# Refining a nanobody against a DUF1660 prophage protein

A tyrosine sits on a strand of the target, the DUF1660 prophage protein from Leeuwenhoekiella aequorea, within reach of two loops of a 122-residue nanobody. To one side lies a helix bearing an arginine, and to the other a strand bearing a glutamate. All structures and binding effects described here were computed, and none were measured.

Target sequence: MNATPSAMSFIKSLKCRVFGHKYQVSKSYKTEQQEYQCLHCQREFTTDDNGEIQPLTPKLKRINEVMEKFYIIKQERQAA

Starting nanobody: QVQLQESGGGLVQAGGSLRLSCAVSGSIFRISALGWYRQAPGKQREFVASILSGGLLNYRDSVKGRFTISRDNAKNTVYLQMNSLKPEDTAVYYCNARTPGLFDDDDEYRYWGQGTQVTVSS

Computed backbone of the complex, before any changes:
């Protein structure tokens, strides 16, 4: 069991509901795609194709990772 | 609970500059993101720029390097500095605030101003 929603997790969620999210960059990809984490509730976010922030789902995280792999392959082919 | 009032729009020649302002009032402490959107005639409203509560900035690719979003916390005002304007930037520009929902973890409230017209002549 990796993590349990605890009283502390619940309190952090309530903090966001009252005071809003506070974002910090948690990961940057070579594609310039970024991921963010809220300092209060620890929820994760990314940006959509328009640049607008949205929740980070496992599917979106996988897409970000795969897009970086394709980007690296393309750069290596151009350099060859 | 959040009120937004845009100003600073107008007519400008291509290549010119304009600065939009948005006065923010109400429950400011709940705002997770402030931003600008725009809507040209016959098109859907589109994201332009945002400043997140942590100070992080996001821009639509087509405006990167030309537009700058900033805020003045003492005046509760967010700005959009628009340089090197092009006719395709012609639109009504809307200030936007996003807050978390109070009762639903997945919901988010979006507040909009009335909009300010920006017209860029060629």
């Amino acid at each position: 069991m990796n993590a349990t929603p605890s009283a502390m997790s619940f309190i952090k969620s309530l903090k966001c509901r009252v005071f809003g999210h506070k974002y910090q960059v948690s990961k940057s990809y070579k594609t310039e795609q970024q991921e963010y984490q809220c300092l209060h509730c620890q929820r994760e976010f990314t940006t959509d194709d328009n640049g607008e922030i949205q929740p980070l789902t496992p599917k979106l995280k996988r897409i970000n990772e795969v897009m970086e792999k394709f980007y690296i392959i393309k750069q290596e082919r151009q350099a060859a | 609970q959040v009120q937004l009032q845009e100003s600073g729009g107008g007519l400008v020649q291509a290549g010119g500059s304009l600065r939009l302002s948005c006065a923010v009032s109400g429950s400011i402490f709940r705002i997770s993101a402030l931003g600008w959107y725009r809507q040209a005639p016959g098109k859907q409203r589109e994201f332009v720029a945002s400043i997140l509560s942590g100070g992080l900035l996001n821009y639509r690719d087509s405006v990167k390097g030309r537009f700058t979003i900033s805020r003045d916390n003492a005046k509760n005002t967010v700005y959009l500095q628009m340089n090197s304007l092009k006719p395709e930037d012609t639109a009504v520009y809307y200030c936007n605030a996003r807050t978390p929902g109070l009762f639903d973890d997945d919901d988010e409230y979006r507040y909009w101003g009335q909009g300010t017209q920006v017209t860029v002549s060629s």

Residues are numbered sequentially along each chain, without an antibody numbering scheme. Each variant was built from, and compared with, the best design so far, called the parent sequence. Every swap was in the nanobody.

## 1. Ser32→Phe

Ser32, in CDR1, hydrogen-bonded to the backbone of the target's His21 and rested against His21 and Tyr23. With Ser32→Phe, the predicted hold on the target loosened greatly. No reliable bound arrangement emerged. Phenylalanine cannot make that hydrogen bond, and its ring was probably too bulky.

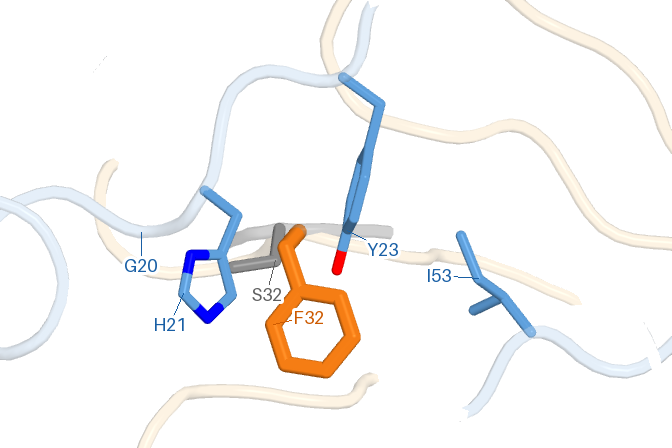
Ser32→Phe beside the target's His21 and Tyr23, with the old side chain gray, the new one orange and target residues blue. These views use one predicted model apiece and draw its polar contacts as dashes; the discussion ignores those that don't recur across predictions.

## 2. Arg30→Phe

Arg30, also in CDR1, donated a hydrogen bond to the backbone of the target's Arg17. In terms of predicted binding, Arg30→Phe was a large step backward. The variant could not be placed with confidence, plausibly because an aromatic ring offers no donor to a backbone carbonyl.

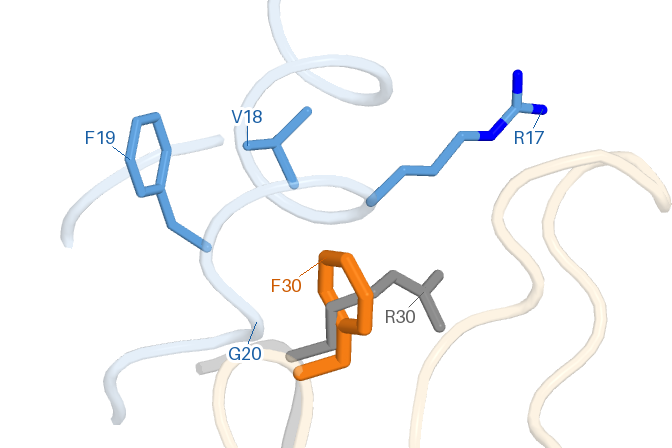
Arg30→Phe near the target's Arg17, Val18 and Phe19.

## 3. Arg30→Leu

Leucine, smaller and aliphatic, next replaced the same hydrogen-bonding arginine. Arg30→Leu made a worse binder in the prediction, though the drop was milder than with phenylalanine. Its position on the target was again uncertain. Both results suggested a need for arginine's polar tip.

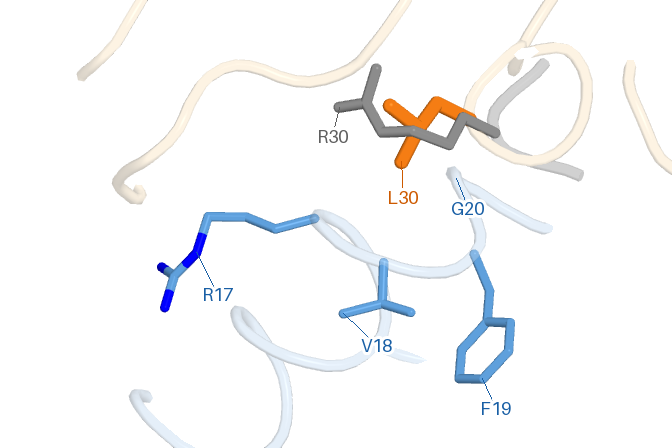
Arg30→Leu near the target's Arg17, Val18 and Phe19.

## 4. Gly54→Ser

Gly54, in CDR2, only grazed the target's Lys22 and Tyr23. The computed call on Gly54→Ser was no real difference. Serine touched Tyr23 and hydrogen-bonded to its backbone, while the nanobody's Leu56 lost contact with that tyrosine. Gain and loss may have cancelled, and glycine stayed.

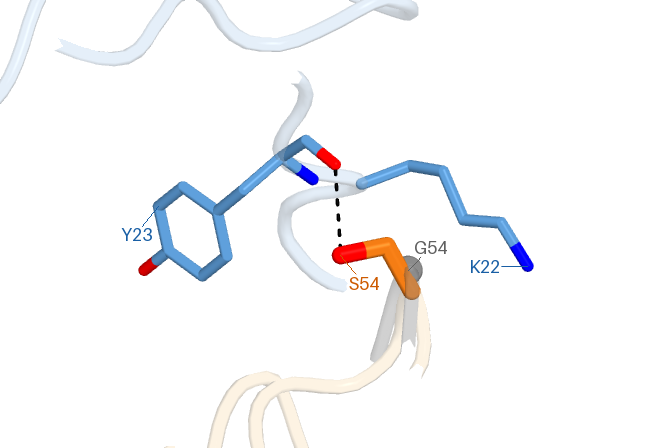
Gly54→Ser beside the target's Lys22 and Tyr23.

## 5. Asp104→Ser

Asp104 began an acidic stretch of CDR3 and brushed the target's Arg17. The complex with the Asp104→Ser variant was predicted to bind more tightly than the parent's. Serine lay just as lightly against Arg17, so the contacts did not explain the gain, though less repulsion within the loop is one possibility. This variant became the parent sequence.

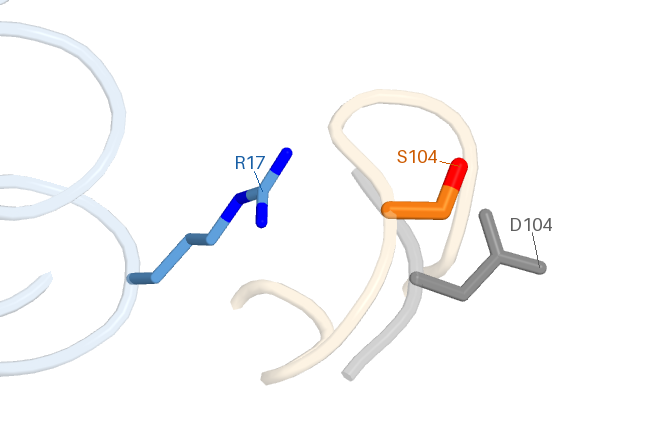
Asp104→Ser near the target's Arg17.

## 6. Arg110→Tyr

Arg110, late in CDR3, formed a salt bridge with the target's Glu52. With Arg110→Tyr, the modelled grip weakened sharply, and no dependable binding geometry remained. Tyrosine can donate a hydrogen bond, but it lacks the positive charge that this glutamate seemed to need.

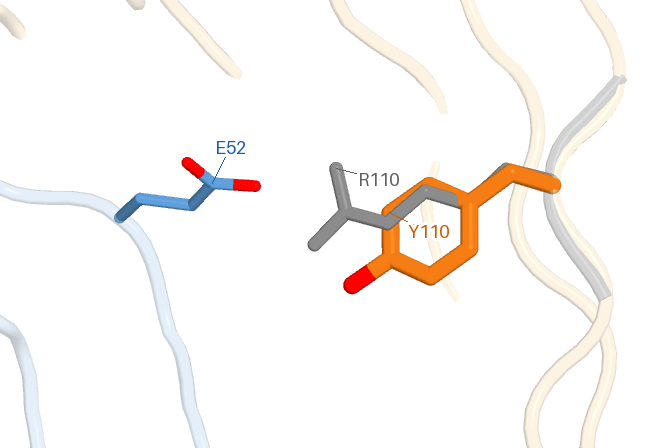
Arg110→Tyr near the target's Glu52, with the variant overlaid on the earlier design's pose.

## 7. Asp107→Glu

Asp107, in CDR3, had no lasting contact with the target. For predicted binding, Asp107→Glu was neither a gain nor a loss. The longer side chain kept the charge and still found no steady partner, which probably explained the tie. Aspartate was retained.

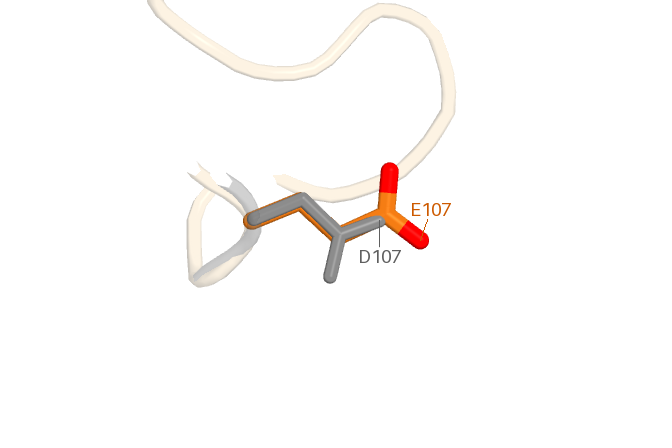
Asp107→Glu, with no target residue close enough to draw.

## 8. Arg98→Met

Arg98, at the start of CDR3, made a salt bridge with the target's Glu52 and a hydrogen bond to the backbone of Ile53. Arg98→Met gave a weaker predicted binder. Methionine merely skimmed Tyr23 and Ile53. It is long and flexible like arginine, so the missing charge and donors were the likely cause.

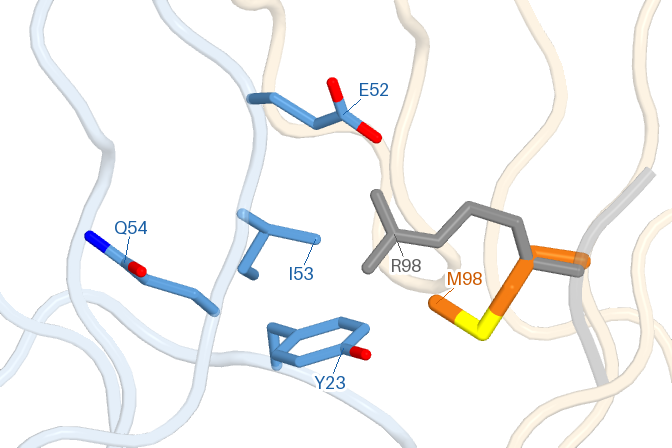
Arg98→Met among the target's Tyr23, Glu52 and Ile53.

## 9. Ser32→Asn

Asparagine took the place of the serine that bonded to the target's His21 backbone and touched His21 and Tyr23. The computed verdict on Ser32→Asn was better. All those contacts survived, and the nanobody's Ser53 now leaned on the target's Tyr23, as did Pro100 on Arg17. A slightly larger polar group may have seated the neighboring loops more snugly. The swap was carried forward.

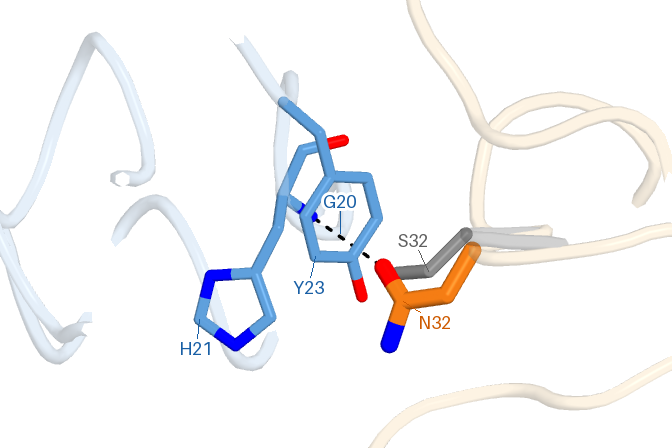
Ser32→Asn beside the target's Gly20, His21 and Tyr23.

## 10. Ser53→Arg, Ser104→Gly and Asp106→Gly

Ser53, in CDR2, hydrogen-bonded to the target's His21 backbone, paired backbone to backbone with Tyr23 and touched that residue. In CDR3, Ser104 grazed the target's Arg17, and Asp106 formed a salt bridge with Arg43.

This variant was predicted to bind far less tightly than the parent, and its placement was unresolved. Crowding by arginine, the removal of a salt bridge or a floppier loop could each have been responsible.

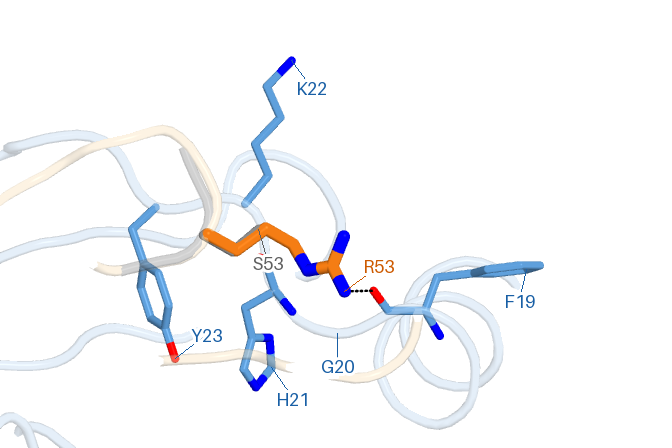
Ser53→Arg near the target's His21, Lys22 and Tyr23.

## 11. Pro100→Phe

Pro100, in CDR3, nestled against the target's Arg17 and Gly20. With Pro100→Phe, the expected hold became much looser. No trustworthy complex was obtained. Proline is compact and stiffens a loop, whereas phenylalanine probably needed more room than this close approach allowed.

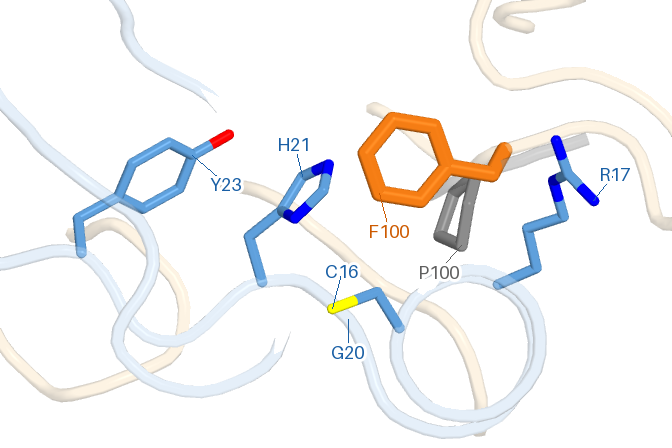
Pro100→Phe near the target's Cys16, Arg17 and Gly20.

## 12. Ser53→Val, Asp105→Glu and Arg110→His

Ser53 bonded to the target's His21 and Tyr23 backbone. Asp105, in CDR3, hydrogen-bonded to the target's Ser13 and paired with Arg17, while Arg110 paired with Glu52.

In predicted binding, the combination fell far behind the parent, with no clear docking position. Valine removed a hydroxyl, glutamate extended a charge's reach, and histidine is short and mostly neutral. Their separate effects could not be distinguished.

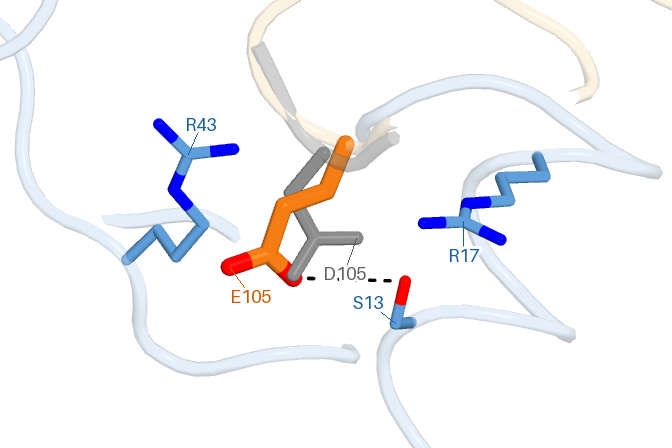
Asp105→Glu near the target's Ser13, Arg17 and Arg43.

## 13. Arg30→Tyr, Ser53→Tyr and Asp105→Gln

Arg30 by now bonded to the backbone of both Arg17 and Val18 in the target. Ser53 held the His21 and Tyr23 backbone, and Asp105 engaged Ser13 and Arg17.

Together the swaps made a much worse predicted binder, whose bound geometry was doubtful. Rings had replaced side chains that bonded to the target's backbone, and an amide had replaced a charge. Any of these might have hurt.

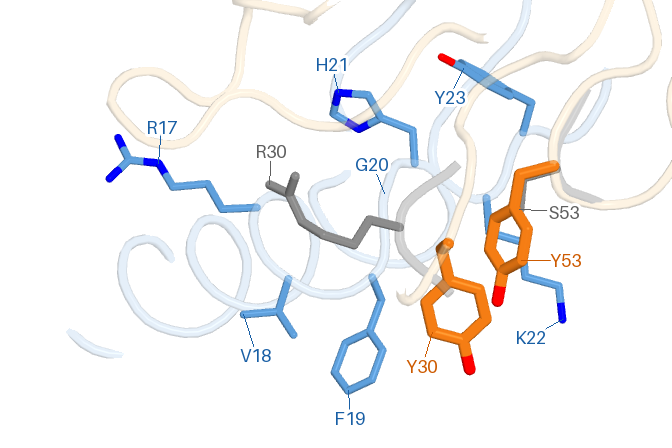
Ser53→Tyr and Arg30→Tyr along the target's stretch from Arg17 to Tyr23.

## 14. Asn58→Leu

Asn58, in CDR2, hydrogen-bonded to the target's Tyr36. For Asn58→Leu, the modelled call was better. Leucine gave up that bond and settled against the target's Thr47 and Ile53. Covering this largely nonpolar patch was apparently worth more than a hydrogen bond that water could also supply. Leu58 joined the parent sequence.

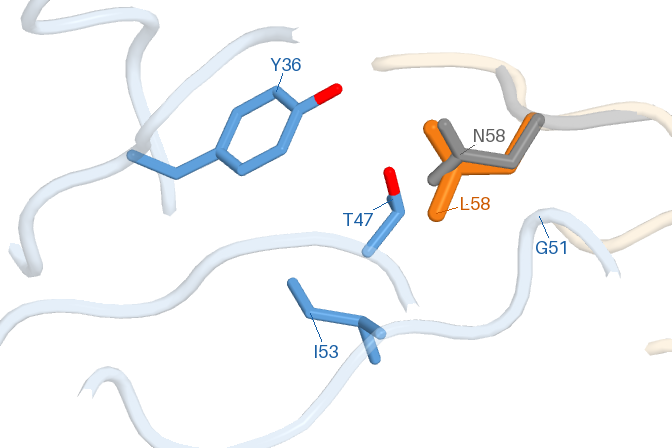
Asn58→Leu among the target's Tyr36, Thr47 and Ile53.

## 15. Leu58→Ile

The new leucine, lying against the target's Thr47 and Ile53, was exchanged for its isomer. The Leu58→Ile complex was computed to bind less tightly than the parent's. Isoleucine touched the target's Gly51 instead. Because it branches nearer the backbone, it probably could not cover the same patch, so leucine stayed.

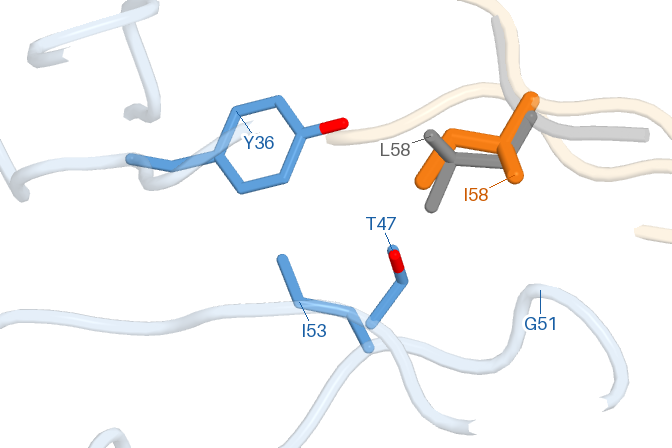
Leu58→Ile near the target's Thr47, Gly51 and Ile53.

## 16. Leu52→Gly, Leu56→Phe and Arg98→Gln

In CDR2, Leu52 contacted the target's Tyr23 and Ile53, and Leu56 spread across Tyr23, Gln24, Val25 and Tyr36. Arg98 engaged Glu52 and the Ile53 backbone.

With these swaps, the predicted hold slackened severely, and no convincing arrangement was found. Losing the charge at 98 may have contributed, as methionine had suggested, but so might a cavity at 52 or extra bulk at 56.

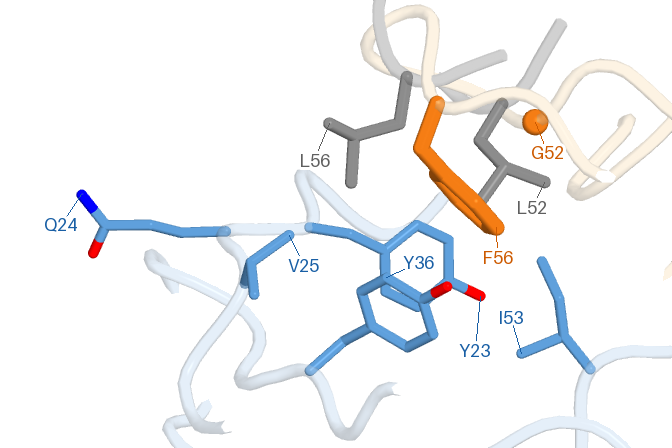
Leu56→Phe and Leu52→Gly near the target's Tyr23, Val25, Tyr36 and Ile53.

## 17. Asn32→Arg

Asn32 bonded to the target's His21 backbone and lay against Tyr23. In modelled binding, Asn32→Arg was a major setback. Arginine bonded to the target's Arg17 backbone instead. The nanobody's Arg30 lost its bonds to Arg17 and Val18, and Phe29 left the target's Phe19, although Ser53 gained contact with Gly20. The long side chain seemed to overshoot and displace its CDR1 neighbors.

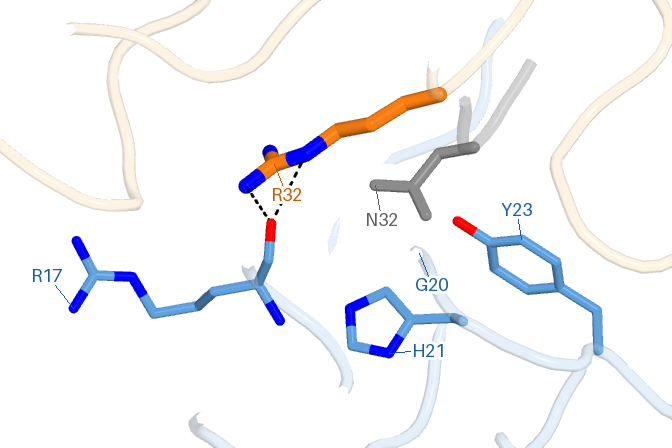
Asn32→Arg near the target's Arg17, His21 and Tyr23.

## 18. Leu56→Ile, Thr99→Val and Gly101→Ser

Leu56 covered the target's Tyr23, Gln24, Val25 and Tyr36. In CDR3, Thr99 had no steady target contact, and Gly101 just brushed Arg17.

The swaps together yielded a better predicted binder. Ile56 kept its predecessor's contacts except Val25, Val99 remained out of steady contact, and Ser101 still only grazed Arg17. Nearby, the backbone of the nanobody's Leu102 gained a hydrogen bond to Arg17. CDR3 may have adopted a more favorable shape, but no single swap could be credited. All three were carried forward.

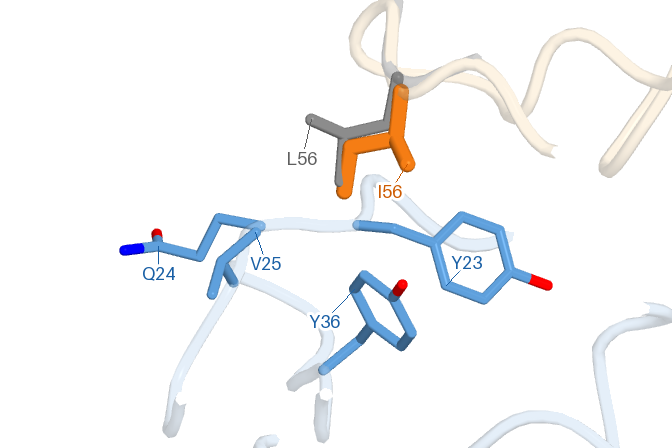
Leu56→Ile against the target's Tyr23, Gln24, Val25 and Tyr36.

## 19. Ser53→Asp, Tyr59→Asp and Glu108→Phe

Ser53 bonded to the target's His21 and Tyr23 backbone and touched Tyr23. Tyr59, in CDR2, lightly met the target's Asn50 and Gly51, as Glu108 in CDR3 did Tyr23.

The computed call was far worse. Asp53 kept only the backbone pairing with Tyr23, Asp59 grazed Gly51, and Phe108 found no stable partner. In CDR1, Asn32 gained the target's Gly20 but left Tyr23, Phe29 left Phe19, and Arg30 lost its bond to Arg17. Aspartate's inability to donate a hydrogen bond as serine did may have mattered, though that swap was not isolated.

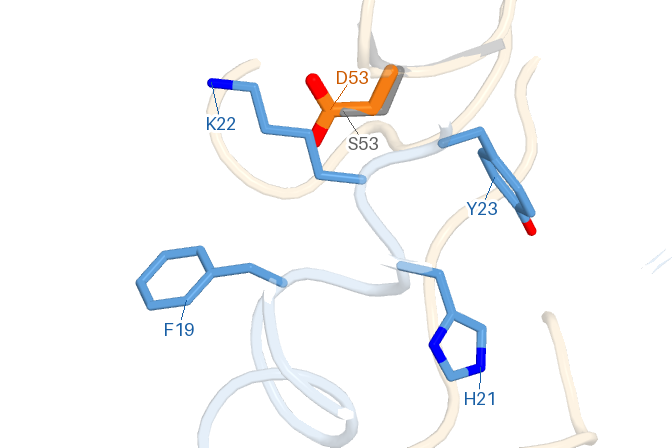
Ser53→Asp near the target's His21, Lys22 and Tyr23.

## The resulting design

The best design was variant 18, carrying Ser32→Asn, Leu56→Ile, Asn58→Leu, Thr99→Val, Gly101→Ser and Asp104→Ser. It was predicted to bind far better than the starting nanobody, and its interface was modelled with confidence.

Final nanobody: QVQLQESGGGLVQAGGSLRLSCAVSGSIFRINALGWYRQAPGKQREFVASILSGGILLYRDSVKGRFTISRDNAKNTVYLQMNSLKPEDTAVYYCNARVPSLFSDDDEYRYWGQGTQVTVSS

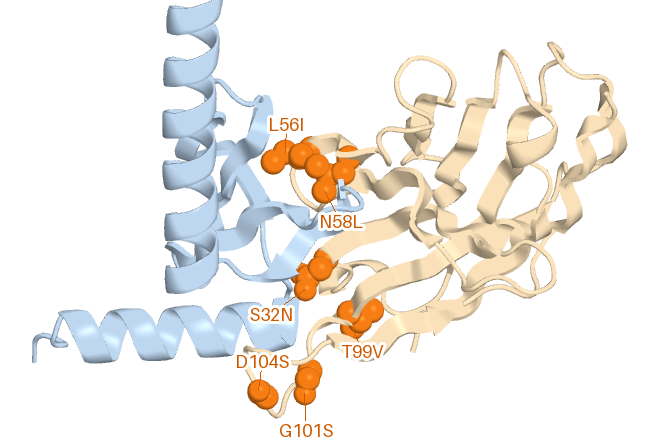
The whole final complex, with the target pale blue, the nanobody pale orange and side chains that differ from the start as orange spheres.

## What this target wants from a binder

The predictions favored hydrogen-bond donors along the target's backbone from Arg17 to His21: arginine at nanobody position 30 and a small polar residue at 32, where asparagine surpassed serine. Ser53 shared this role, although it was only replaced alongside other swaps. Compact Pro100 suited the approach to the target's Arg17 and Gly20.

They also favored matching charges. The nanobody's Arg98 and Arg110 paired with the target's Glu52, which framework Tyr37 and Phe47 also contacted. Asp105, never changed alone, faced the target's Arg17 and Arg43, while neighboring position 104 did better with serine than aspartate.

Aliphatic side chains at nanobody positions 52, 56 and 58 covered the surface around the target's Tyr23, Tyr36, Thr47 and Ile53. Shape counted at 58, where leucine was preferred to both asparagine and isoleucine.

The predictions argued against large side chains at 32 and 100, nonpolar ones at 30, and giving up either arginine beside the target's Glu52.